Interviewer: This site asks two things of a binder at once: cover greasy strand residues, and answer charges of both signs lying among them. The target is the epsilon subunit of ATP synthase F1, from the Patescibacteria group.
Target sequence, possibly one domain of the protein: MNKLSLKIITIDKIAFEGEAIAVTVPAKDGLITVYANHTPLISVLSSGVISVKKENEEKTDFKISEGVLEVRQGSNVLVLTDKAEVLIKAS
Starting binder, a nanobody numbered straight along the chain: QVQLQESGGGLVQAGGSLRLSCAASAASGTILLMGWYRQAPGKERAAAAAAYGDYFLRAADSVKGRFTISRDNAKNTVYLQMNSLKPEDTAVYYCAALVLDGPLQRYWGQGTQVTVSS

The predicted pose of the binder on its target:
């Protein structure tokens, strides 16, 4: 499966930098899911949960505040947000 | 290979204002996020404000409402307008840039002193 490069960035730190199969973000008009080779896009994000799907069914969720999604050429996906915290999976 | 040129610091009385500026250039890669961090004596460096493009502009909670960041994308230059300055804002203010050139890397300016007297 094709992969995208995802970076989740706050003014304090790089909260995530890695490859993913898909990323789902809380855009102001609803959820957006981005896969590799998605066309360029800039979208405003509301507070919510970013879900990062990796290979082998692995998923990582981040709670974010407001932000911006930018999809760039070459399957580069950037999320800029005020706060990002990893959410520990419930068992 | 990123150069950051800061200016605008100095001494000001409480309640006063200062405007910082920082211009960035990169030999390779794309300058994405630019911002201002500050480090008071004995404290860790902490973010004050950041800008991505001219549409993601944020100030840290501790200075929200008093500090405003703006960015001139054509010049890769950010400005920090600091109003209603307080003695606790006294710090060295560093410009920083996140550059995408494969991995992300953060580059720092030399720092400019801001001193707020009571």
């Amino acid at each position: 499966m094709n992969k995208l490069s995802l970076k989740i960035i706050t003014i304090d730190k790089i909260a995530f930098e890695g490859e993913a199969i898909a990323v789902t973000v809380p855009a102001k008009d609803g959820l957006i899911t981005v896969y590799a080779n998605h066309t360029p896009l800039i979208s405003v994000l509301s507070s919510g949960v970013i879900s990062v799907k990796k290979e082998n069914e692995e998923k990582t969720d981040f709670k974010i505040s407001e932000g911006v999604l930018e999809v760039r050429q070459g399957s580069n996906v950037l999320v800029l947000t005020d706060k990002a915290e990893v959410l520990i999976k419930a068992s | 290979q990123v150069q950051l040129q800061e200016s605008g610091g100095g001494l000001v009385q409480a309640g006063g204002s200062l405007r910082l500026s920082c211009a960035a250039s990169a030999a390779s890669g794309t300058i994405l996020l630019m911002g201002w961090y500050r480090q008071a004596p004995g404290k860790e460096r902490a973010a004050a404000a950041a800008a991505y493009g001219d549409y993601f502009l944020r100030a840290a909670d501790s200075v929200k409402g008093r500090f405003t960041i703006s960015r001139d994308n054509a010049k890769n230059t950010v400005y920090l307008q600091m109003n209603s300055l307080k003695p606790e804002d006294t710090a060295v203010y560093y410009c920083a840039a996140l550059v995408l050139d494969g991995p992300l890397q953060r580059y720092w300016g030399q720092g400019t002193q801001v001193t707020v007297s009571s």
What does each side bring?

Designer: The target offers oily I9, I11, I14, I42, V68, L78 and L80, with acids E17, E70 and D82 and bases K7 and R72 close by. The nanobody meets them mostly with CDR2 (Y52, Y55, F56, R58) and CDR3 (L98, L100, L104). Every structure and binding outcome we discuss is a computer estimate; none has been measured.

Interviewer: Start with Y52M plus Y55M, both in CDR2. Y52 hydrogen-bonds to the target's E70 and packs against E70, L78 and L80, while Y55 covers I42 and V68. Is this mutant preferred over the starting design?

Designer: No, the starting design is predicted to bind better, so it stays the current lead. The model finds no placement for the new side chains that I would trust. Methionine is greasy but has neither an aromatic ring nor a hydroxyl, which probably hurts beside E70. The two edits can't be separated here.

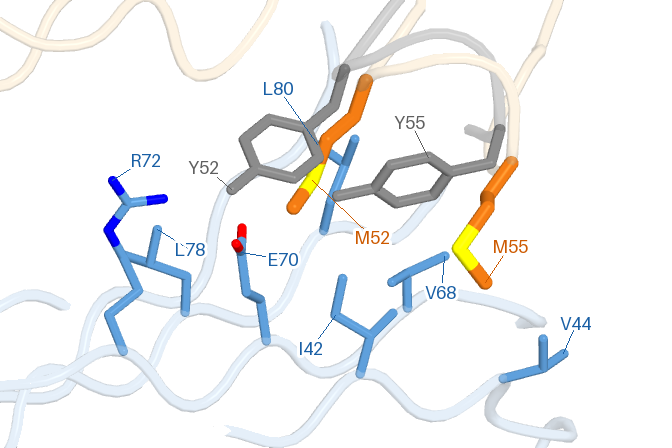
Close-up of Y52M and Y55M, with old side chains gray, new ones orange and target residues blue, among them I42, V68, E70 and L78. The close-ups each come from a single predicted structure, whose polar contacts are dashed; a bond that most other predictions lack is treated as absent in the text.

Interviewer: Next, A50L in CDR2 with R106F in CDR3. A50 sits against the target's I11, and R106 only grazes I11, D12 and K13. How does the mutant bind compared with the current lead?

Designer: More weakly, by prediction, and the lead is unchanged. The modelled interface is too uncertain to read new contacts from. One possible reason is size: leucine is much bulkier than the alanine that fits against I11. R106F could equally be at fault.

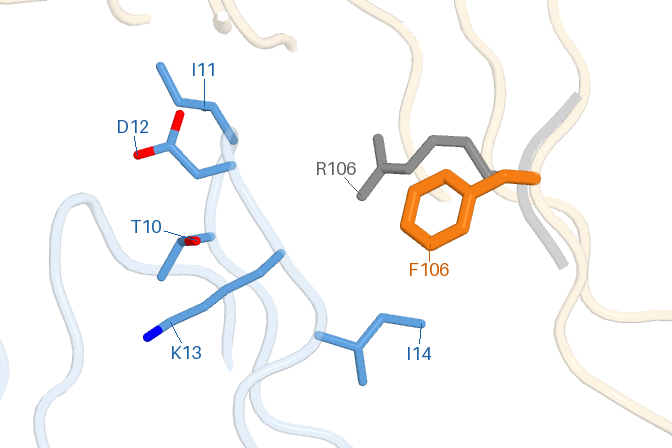
Close-up of R106F, the variant laid onto the earlier design's pose, near I11, D12 and K13.

Interviewer: Now Y52N with R58Y, again in CDR2. Y52 has its hydrogen bond to E70 and its packing on L78 and L80; R58 forms a salt bridge with the target's D82. Where does this mutant stand?

Designer: Far behind the current lead, according to the predictions, so nothing is carried forward. The new residues have no dependable position. The pair gives up both an aromatic ring over oily residues and a positive charge facing D82, and I suspect the combined loss matters.

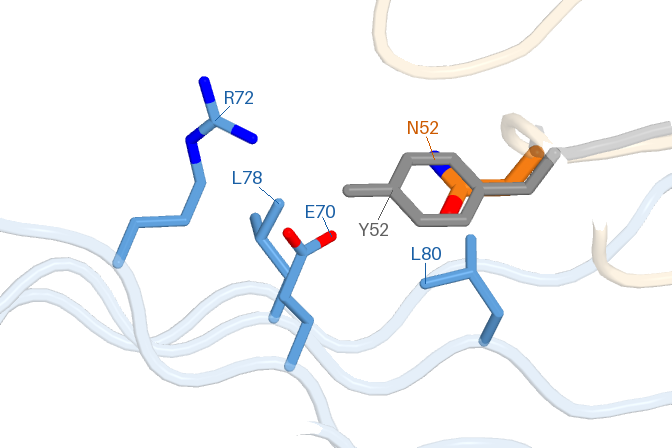
Close-up of Y52N, the variant laid onto the earlier design's pose, near E70, R72, L78 and L80.

Interviewer: Then Y52I with L100T. Y52 is as before, and L100, in CDR3, packs on the target's K7. Should we expect this mutant to bind worse than the current lead?

Designer: Yes, worse is the prediction, and the lead stands. Again the model offers no reliable contacts for either new residue. Isoleucine is oily enough for L78 and L80 but can't hydrogen-bond to E70, which may be part of the cost. L100T came along too, so the blame is shared.

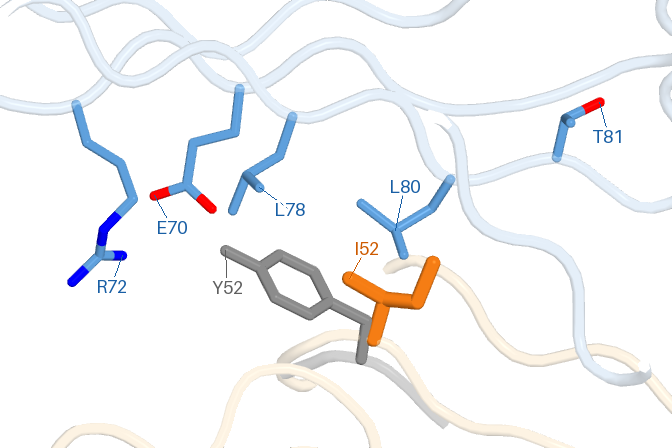
Close-up of Y52I, the variant laid onto the earlier design's pose, near E70, L78, L80 and T81.

Interviewer: What about R58A with L104N? R58 pairs with D82. L104, in CDR3, packs on the target's K7, I9 and I14, and its backbone hydrogen-bonds to E17. Is the mutant preferred?

Designer: No, the current lead is strongly favored in the predictions and is kept. Where the new side chains go is unclear. Asparagine is polar and sits poorly among isoleucines, while alanine has no charge to offer D82. Either change could plausibly hurt.

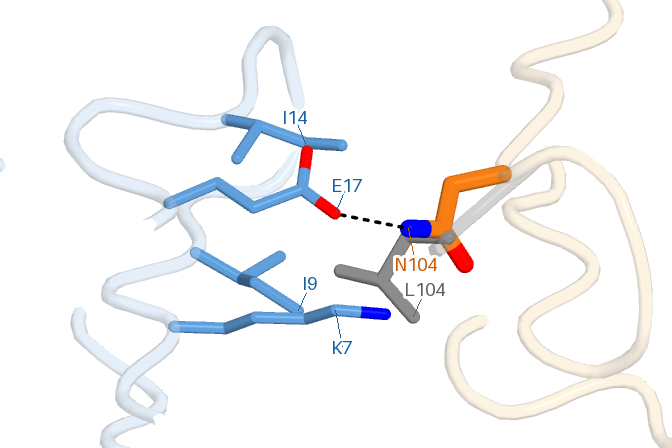
Close-up of L104N near K7, I9, I14 and E17.

Interviewer: Next, T30V in CDR1 with F56Y in CDR2. T30 just brushes the target's R72, and F56 packs on V68, L80 and T81. How does this mutant bind?

Designer: Less tightly than the current lead, the model predicts, so the lead holds. Yet the picture looks busy: Y56 hydrogen-bonds to D82 and to the backbone of E66 and D82, and packs on G67 and V68. R106 gains hydrogen bonds to the backbone of I11 and D12, and V30 still only brushes R72. Those contacts don't explain the drop.

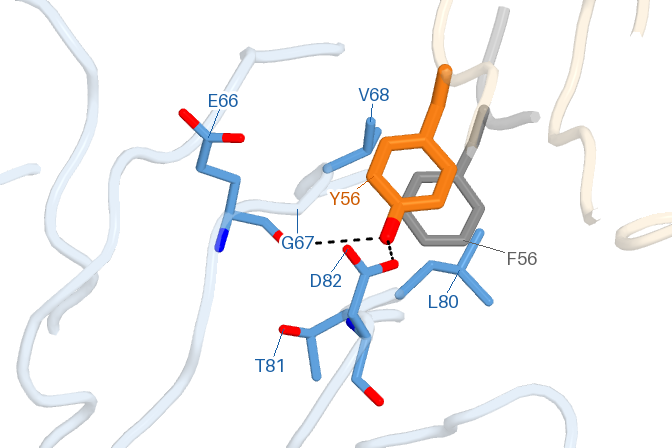
Close-up of F56Y near E66, V68, L80, T81 and D82.

Interviewer: And P103R with L104V, neighbors in CDR3? P103 touches the target's E17 only lightly; L104 fills the patch of K7, I9 and I14. Where does the mutant land?

Designer: Behind the current lead, by prediction, and the lead is retained. The interface isn't modelled firmly enough to list new contacts. Valine is still oily but smaller than leucine, so it may leave the patch less well filled. P103R was never tried apart from it, so that remains a guess.

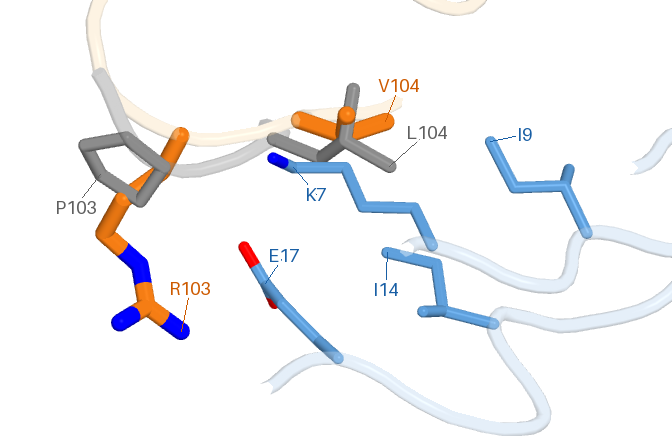
Close-up of P103R and L104V near K7, I9, I14 and E17.

Interviewer: Now F56L with R106T. F56 has its packing on V68, L80 and T81, and R106 its light touch on I11, D12 and K13. Deciding what to keep, should we expect this one to bind worse?

Designer: Yes, it is predicted to be worse, and we keep the current lead. The binder shifts on the target. L56 reaches only V68, while T106 packs on I11 and hydrogen-bonds to its backbone. A96 also gains I11, but Y37, A47 and A50 all lose it. Leucine, lacking the flat ring, probably covers less here, though the shift blurs the cause.

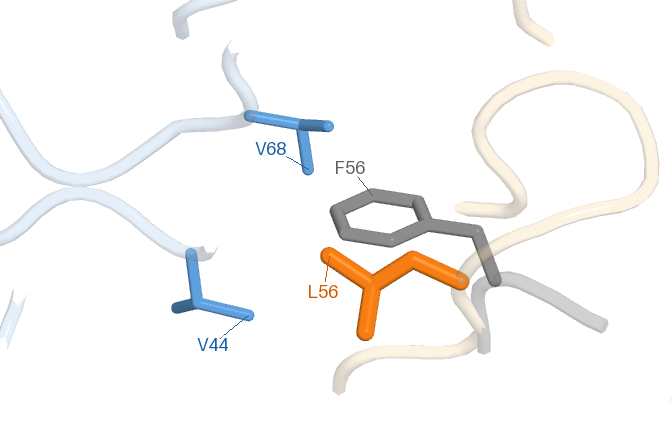
Close-up of F56L, the old binder laid onto the new pose, near V44 and V68.

Interviewer: A single edit next: Y55N in CDR2. Y55 covers the target's I42 and V68. Would this mutant be preferred?

Designer: No, the current lead is predicted to bind far better, and it stays. The model can't place N55 with confidence. With only one edit, the loss belongs to this position: a small polar side chain is a poor stand-in for an aromatic ring over isoleucine and valine.

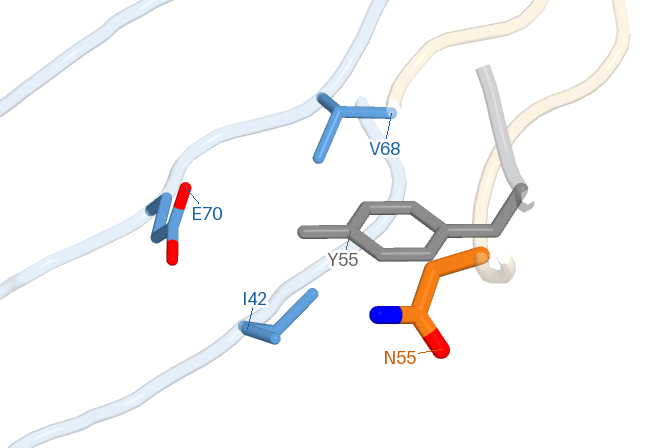
Close-up of Y55N near I42, V68 and E70.

Interviewer: Next, I31E in CDR1 with D101W in CDR3. Neither I31 nor D101 has a steady contact with the target. How does the mutant compare with the current lead?

Designer: It is predicted to bind more tightly, and it becomes the current lead. The binder shifts. E31 forms a salt bridge with R72, though it also sits near the like-charged E70, and W101 packs on E70, R72, N76 and L78. Y55 adds packing on G67 and L80 and a hydrogen bond to the backbone of E66, but loses I42; Y52 loses its packing on E70, and F56 loses L80. New charge pairing and a large aromatic surface probably help together; neither can be credited alone.

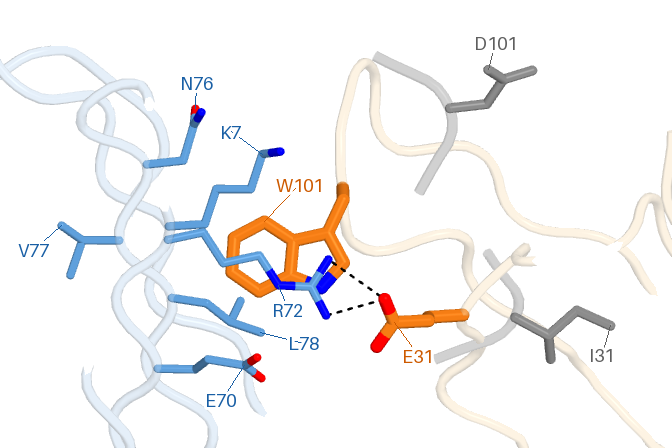
Close-up of I31E and D101W, the old binder laid onto the new pose, near E70, R72, N76 and L78.

Interviewer: On that lead, Y52N with L100N. Y52 hydrogen-bonds to E70 and packs on L80, while L100 packs on L78 and L80 and uses its backbone to hydrogen-bond to K7. Where does this mutant stand?

Designer: Far behind the current lead in the predictions, so both edits are dropped. No trustworthy contacts emerge for either asparagine. Two small polar groups replace two larger side chains over leucines, which likely costs oily contact.

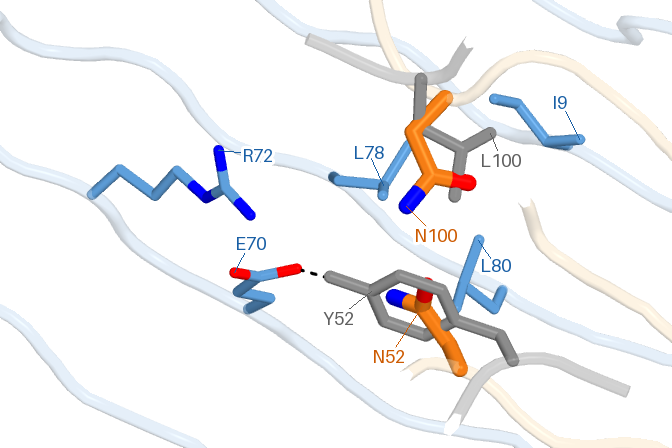
Close-up of L100N and Y52N near I9, E70, L78 and L80.

Interviewer: Now R58Q alone. In this lead, R58's listed contact is a hydrogen bond from its backbone to the target's D82. Should we expect weaker binding?

Designer: No, about the same is predicted, so the current lead stays as it is, with R58. Q58 keeps that backbone hydrogen bond. Since the contact doesn't use the side chain, exchanging one polar side chain for another probably changes little in this pose.

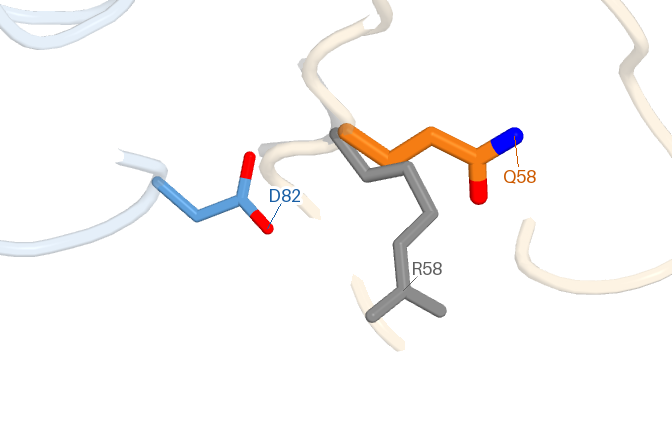
Close-up of R58Q near D82.

Interviewer: Another single edit in CDR2: G53K. G53 makes no steady contact with the target. Is the mutant preferred over the current lead?

Designer: Yes, it is predicted to bind better, and G53K joins the current lead. K53 forms a salt bridge with E70, at the price of sitting near the like-charged R72. Glycine has no side chain to offer, so the gain most likely comes from giving E70 a positive partner.

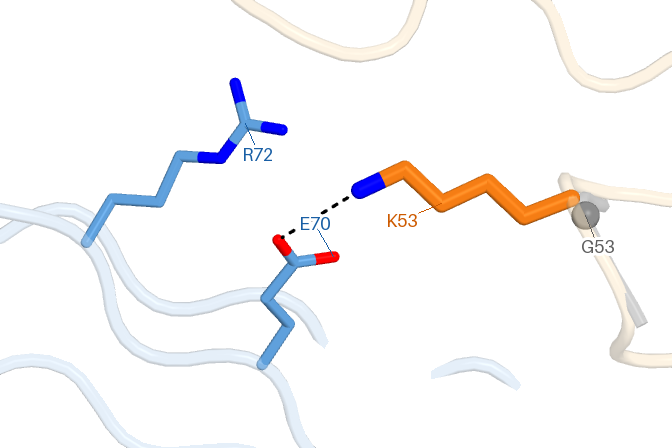
Close-up of G53K near E70 and R72.

Interviewer: Then E31L in CDR1 with R58D in CDR2. E31 holds its salt bridge with R72, and R58 its backbone hydrogen bond to D82. How does this mutant bind?

Designer: Much more weakly than the current lead, by prediction, so the lead doesn't change. The model gives no clear position for either residue. Leucine can't pair with R72, and an aspartate near D82 sets negative against negative. Both are likely penalties, and I can't say which is larger.

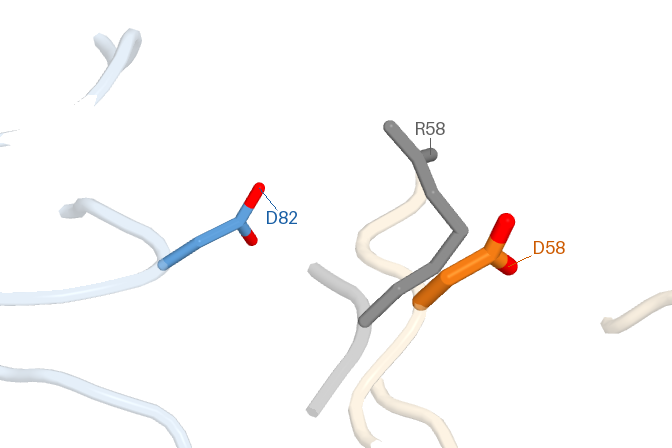
Close-up of R58D, the variant laid onto the earlier design's pose, near D82.

Interviewer: What of A50Y with F56L? A50 packs on I11, and F56 now makes only slight contact with D82. Where does it rank?

Designer: Well behind the current lead, the predictions say, and the lead is kept. Y50 still packs on I11, but L56 has no steady contact. L33 gains I11, Y52 gains E70 and Y55 gains V44, while L57 loses I11 and T81 and R58 loses its backbone hydrogen bond to D82. Tyrosine's bulk in alanine's place may disturb CDR2, though F56L could contribute.

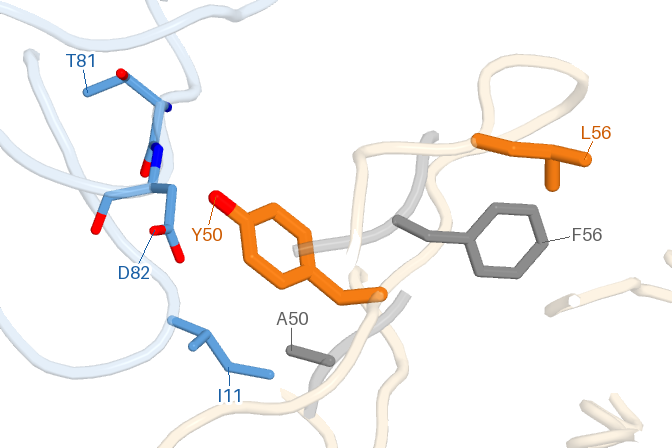
Close-up of A50Y and F56L near I11, T81 and D82.

Interviewer: Next, Y55M with W101Y. Y55 packs on V68, and W101 on E70, R72, N76 and L78. Should this mutant bind worse than the current lead?

Designer: Yes, far worse is predicted, so we don't keep it. M55 still packs on V68, and Y101 hydrogen-bonds to E70 and packs on R72 and L78. Y52 gains packing on E70, but L57 loses I11 and G102 loses a backbone hydrogen bond to K7. Those losses look modest beside so large a drop, so the contacts don't fully explain it.

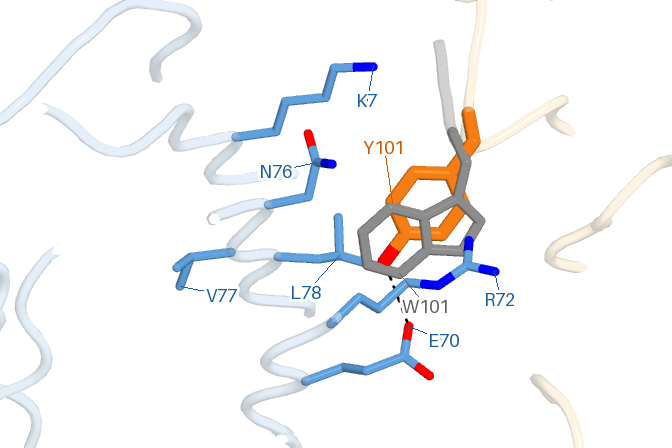
Close-up of W101Y near E70, R72, N76 and L78.

Interviewer: L100M on its own, in CDR3? L100 packs on L78 and hydrogen-bonds to K7 through its backbone. Is the mutant preferred?

Designer: No, the current lead is predicted to bind better and remains. M100 still packs on L78, but the backbone hydrogen bonds to K7 from positions 100 and 102 both disappear. Methionine is oily too, so greasiness alone seems not to be enough here.

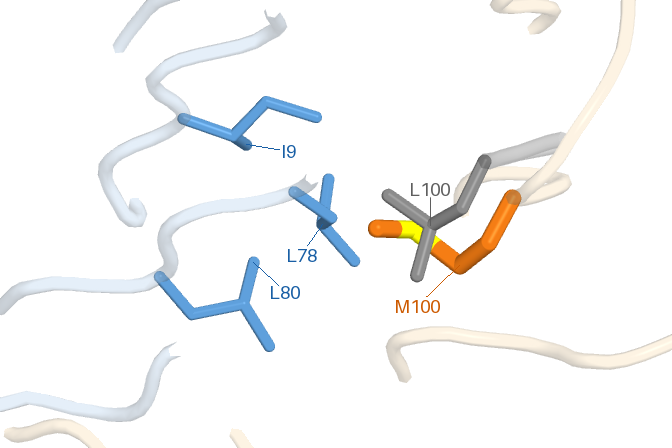
Close-up of L100M near I9, L78 and L80.

Interviewer: Now A59F in CDR2 with L104D in CDR3. A59 packs on I11, and L104 on K7, I9, I14 and E17. How does it bind?

Designer: Much less tightly than the current lead, according to the model, and the lead stays. F59 has no steady contact, and D104 keeps only I14 while sitting near E17. Y52 gains L78, F56 gains V68 and R58 packs on D82, but L57 loses I11 and T81, and R58 its backbone hydrogen bond. Placing an acid near E17 is a likely penalty, with A59F a possible second.

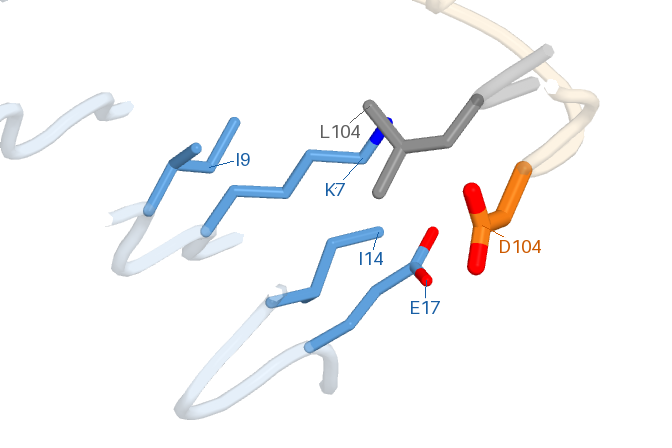
Close-up of L104D near K7, I9, I14 and E17.

Interviewer: And L57Q in CDR2 with W101D in CDR3? L57 packs on I11, L80 and T81, and W101 on E70, R72, N76 and L78. Where does this mutant stand?

Designer: Ahead of the current lead, by prediction, so it takes over. Q57 has no steady contact, but D101 forms a salt bridge with R72. Y52 gains packing on E70 and L78, and Y55 a hydrogen bond to E70. E31 loses its salt bridge with R72, Y37 loses I11, and K53 no longer sits close to R72. An acid facing R72 is a sensible source of gain, but the edits came as a pair.

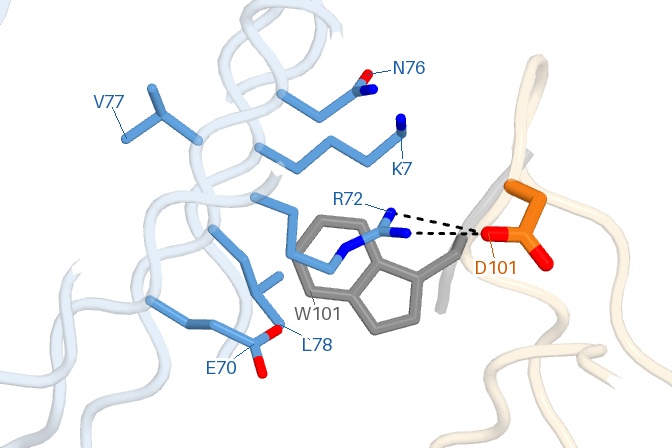
Close-up of W101D near E70, R72, N76 and L78.

Interviewer: Which design finishes on top, and how does it differ from the start?

Designer: This last one, predicted to bind far better than the starting design. It carries I31E, G53K and L57Q; position 101 is back to its original aspartate, now with a modelled salt bridge to R72.
Final binder: QVQLQESGGGLVQAGGSLRLSCAASAASGTELLMGWYRQAPGKERAAAAAAYKDYFQRAADSVKGRFTISRDNAKNTVYLQMNSLKPEDTAVYYCAALVLDGPLQRYWGQGTQVTVSS

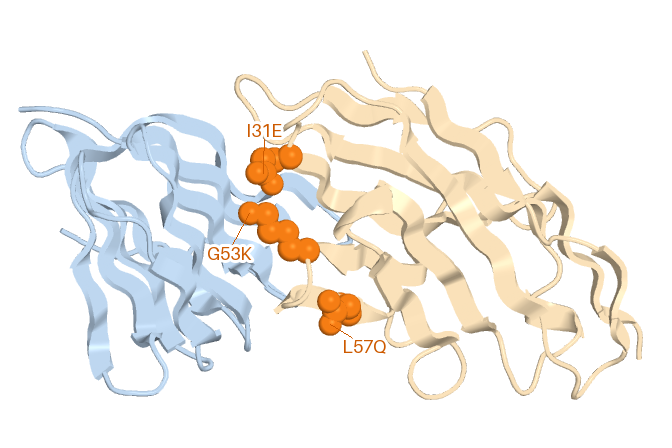
The whole final complex, target pale blue and binder pale orange, with the side chains that differ from the start as orange spheres.

Interviewer: So what does this target want from a binder?

Designer: The predictions favor aromatic rings in the middle of CDR2. Y52 suits E70, L78 and L80, and methionine, isoleucine and asparagine all fared worse there, though always alongside another edit. Y55 is the firmer lesson, because asparagine alone was costly. F56 also looks worth keeping, but its replacements came only in pairs.

In CDR3, keep leucine at 100 and 104. At 100, even methionine alone was predicted to hurt. At 104, facing K7, I9, I14 and E17, the smaller valine, polar asparagine and acidic aspartate all lost in pairs. Keep A50 small against I11, with the same caution.

Then match the charges. A lysine at 53 for E70 is the clearest gain, since it was tested alone. For R72, an acid at 101 is favored in the final setting, although tryptophan there was part of an earlier improvement. E31 arrived in that same pair, and its own share is unknown. Near D82, position 58 tolerated glutamine in one pose, but arginine regains its salt bridge in the final model, and an acid there looks unwise.

What to avoid, then, is small polar groups over the oily strands, extra bulk at 50, and acids beside E17 or D82.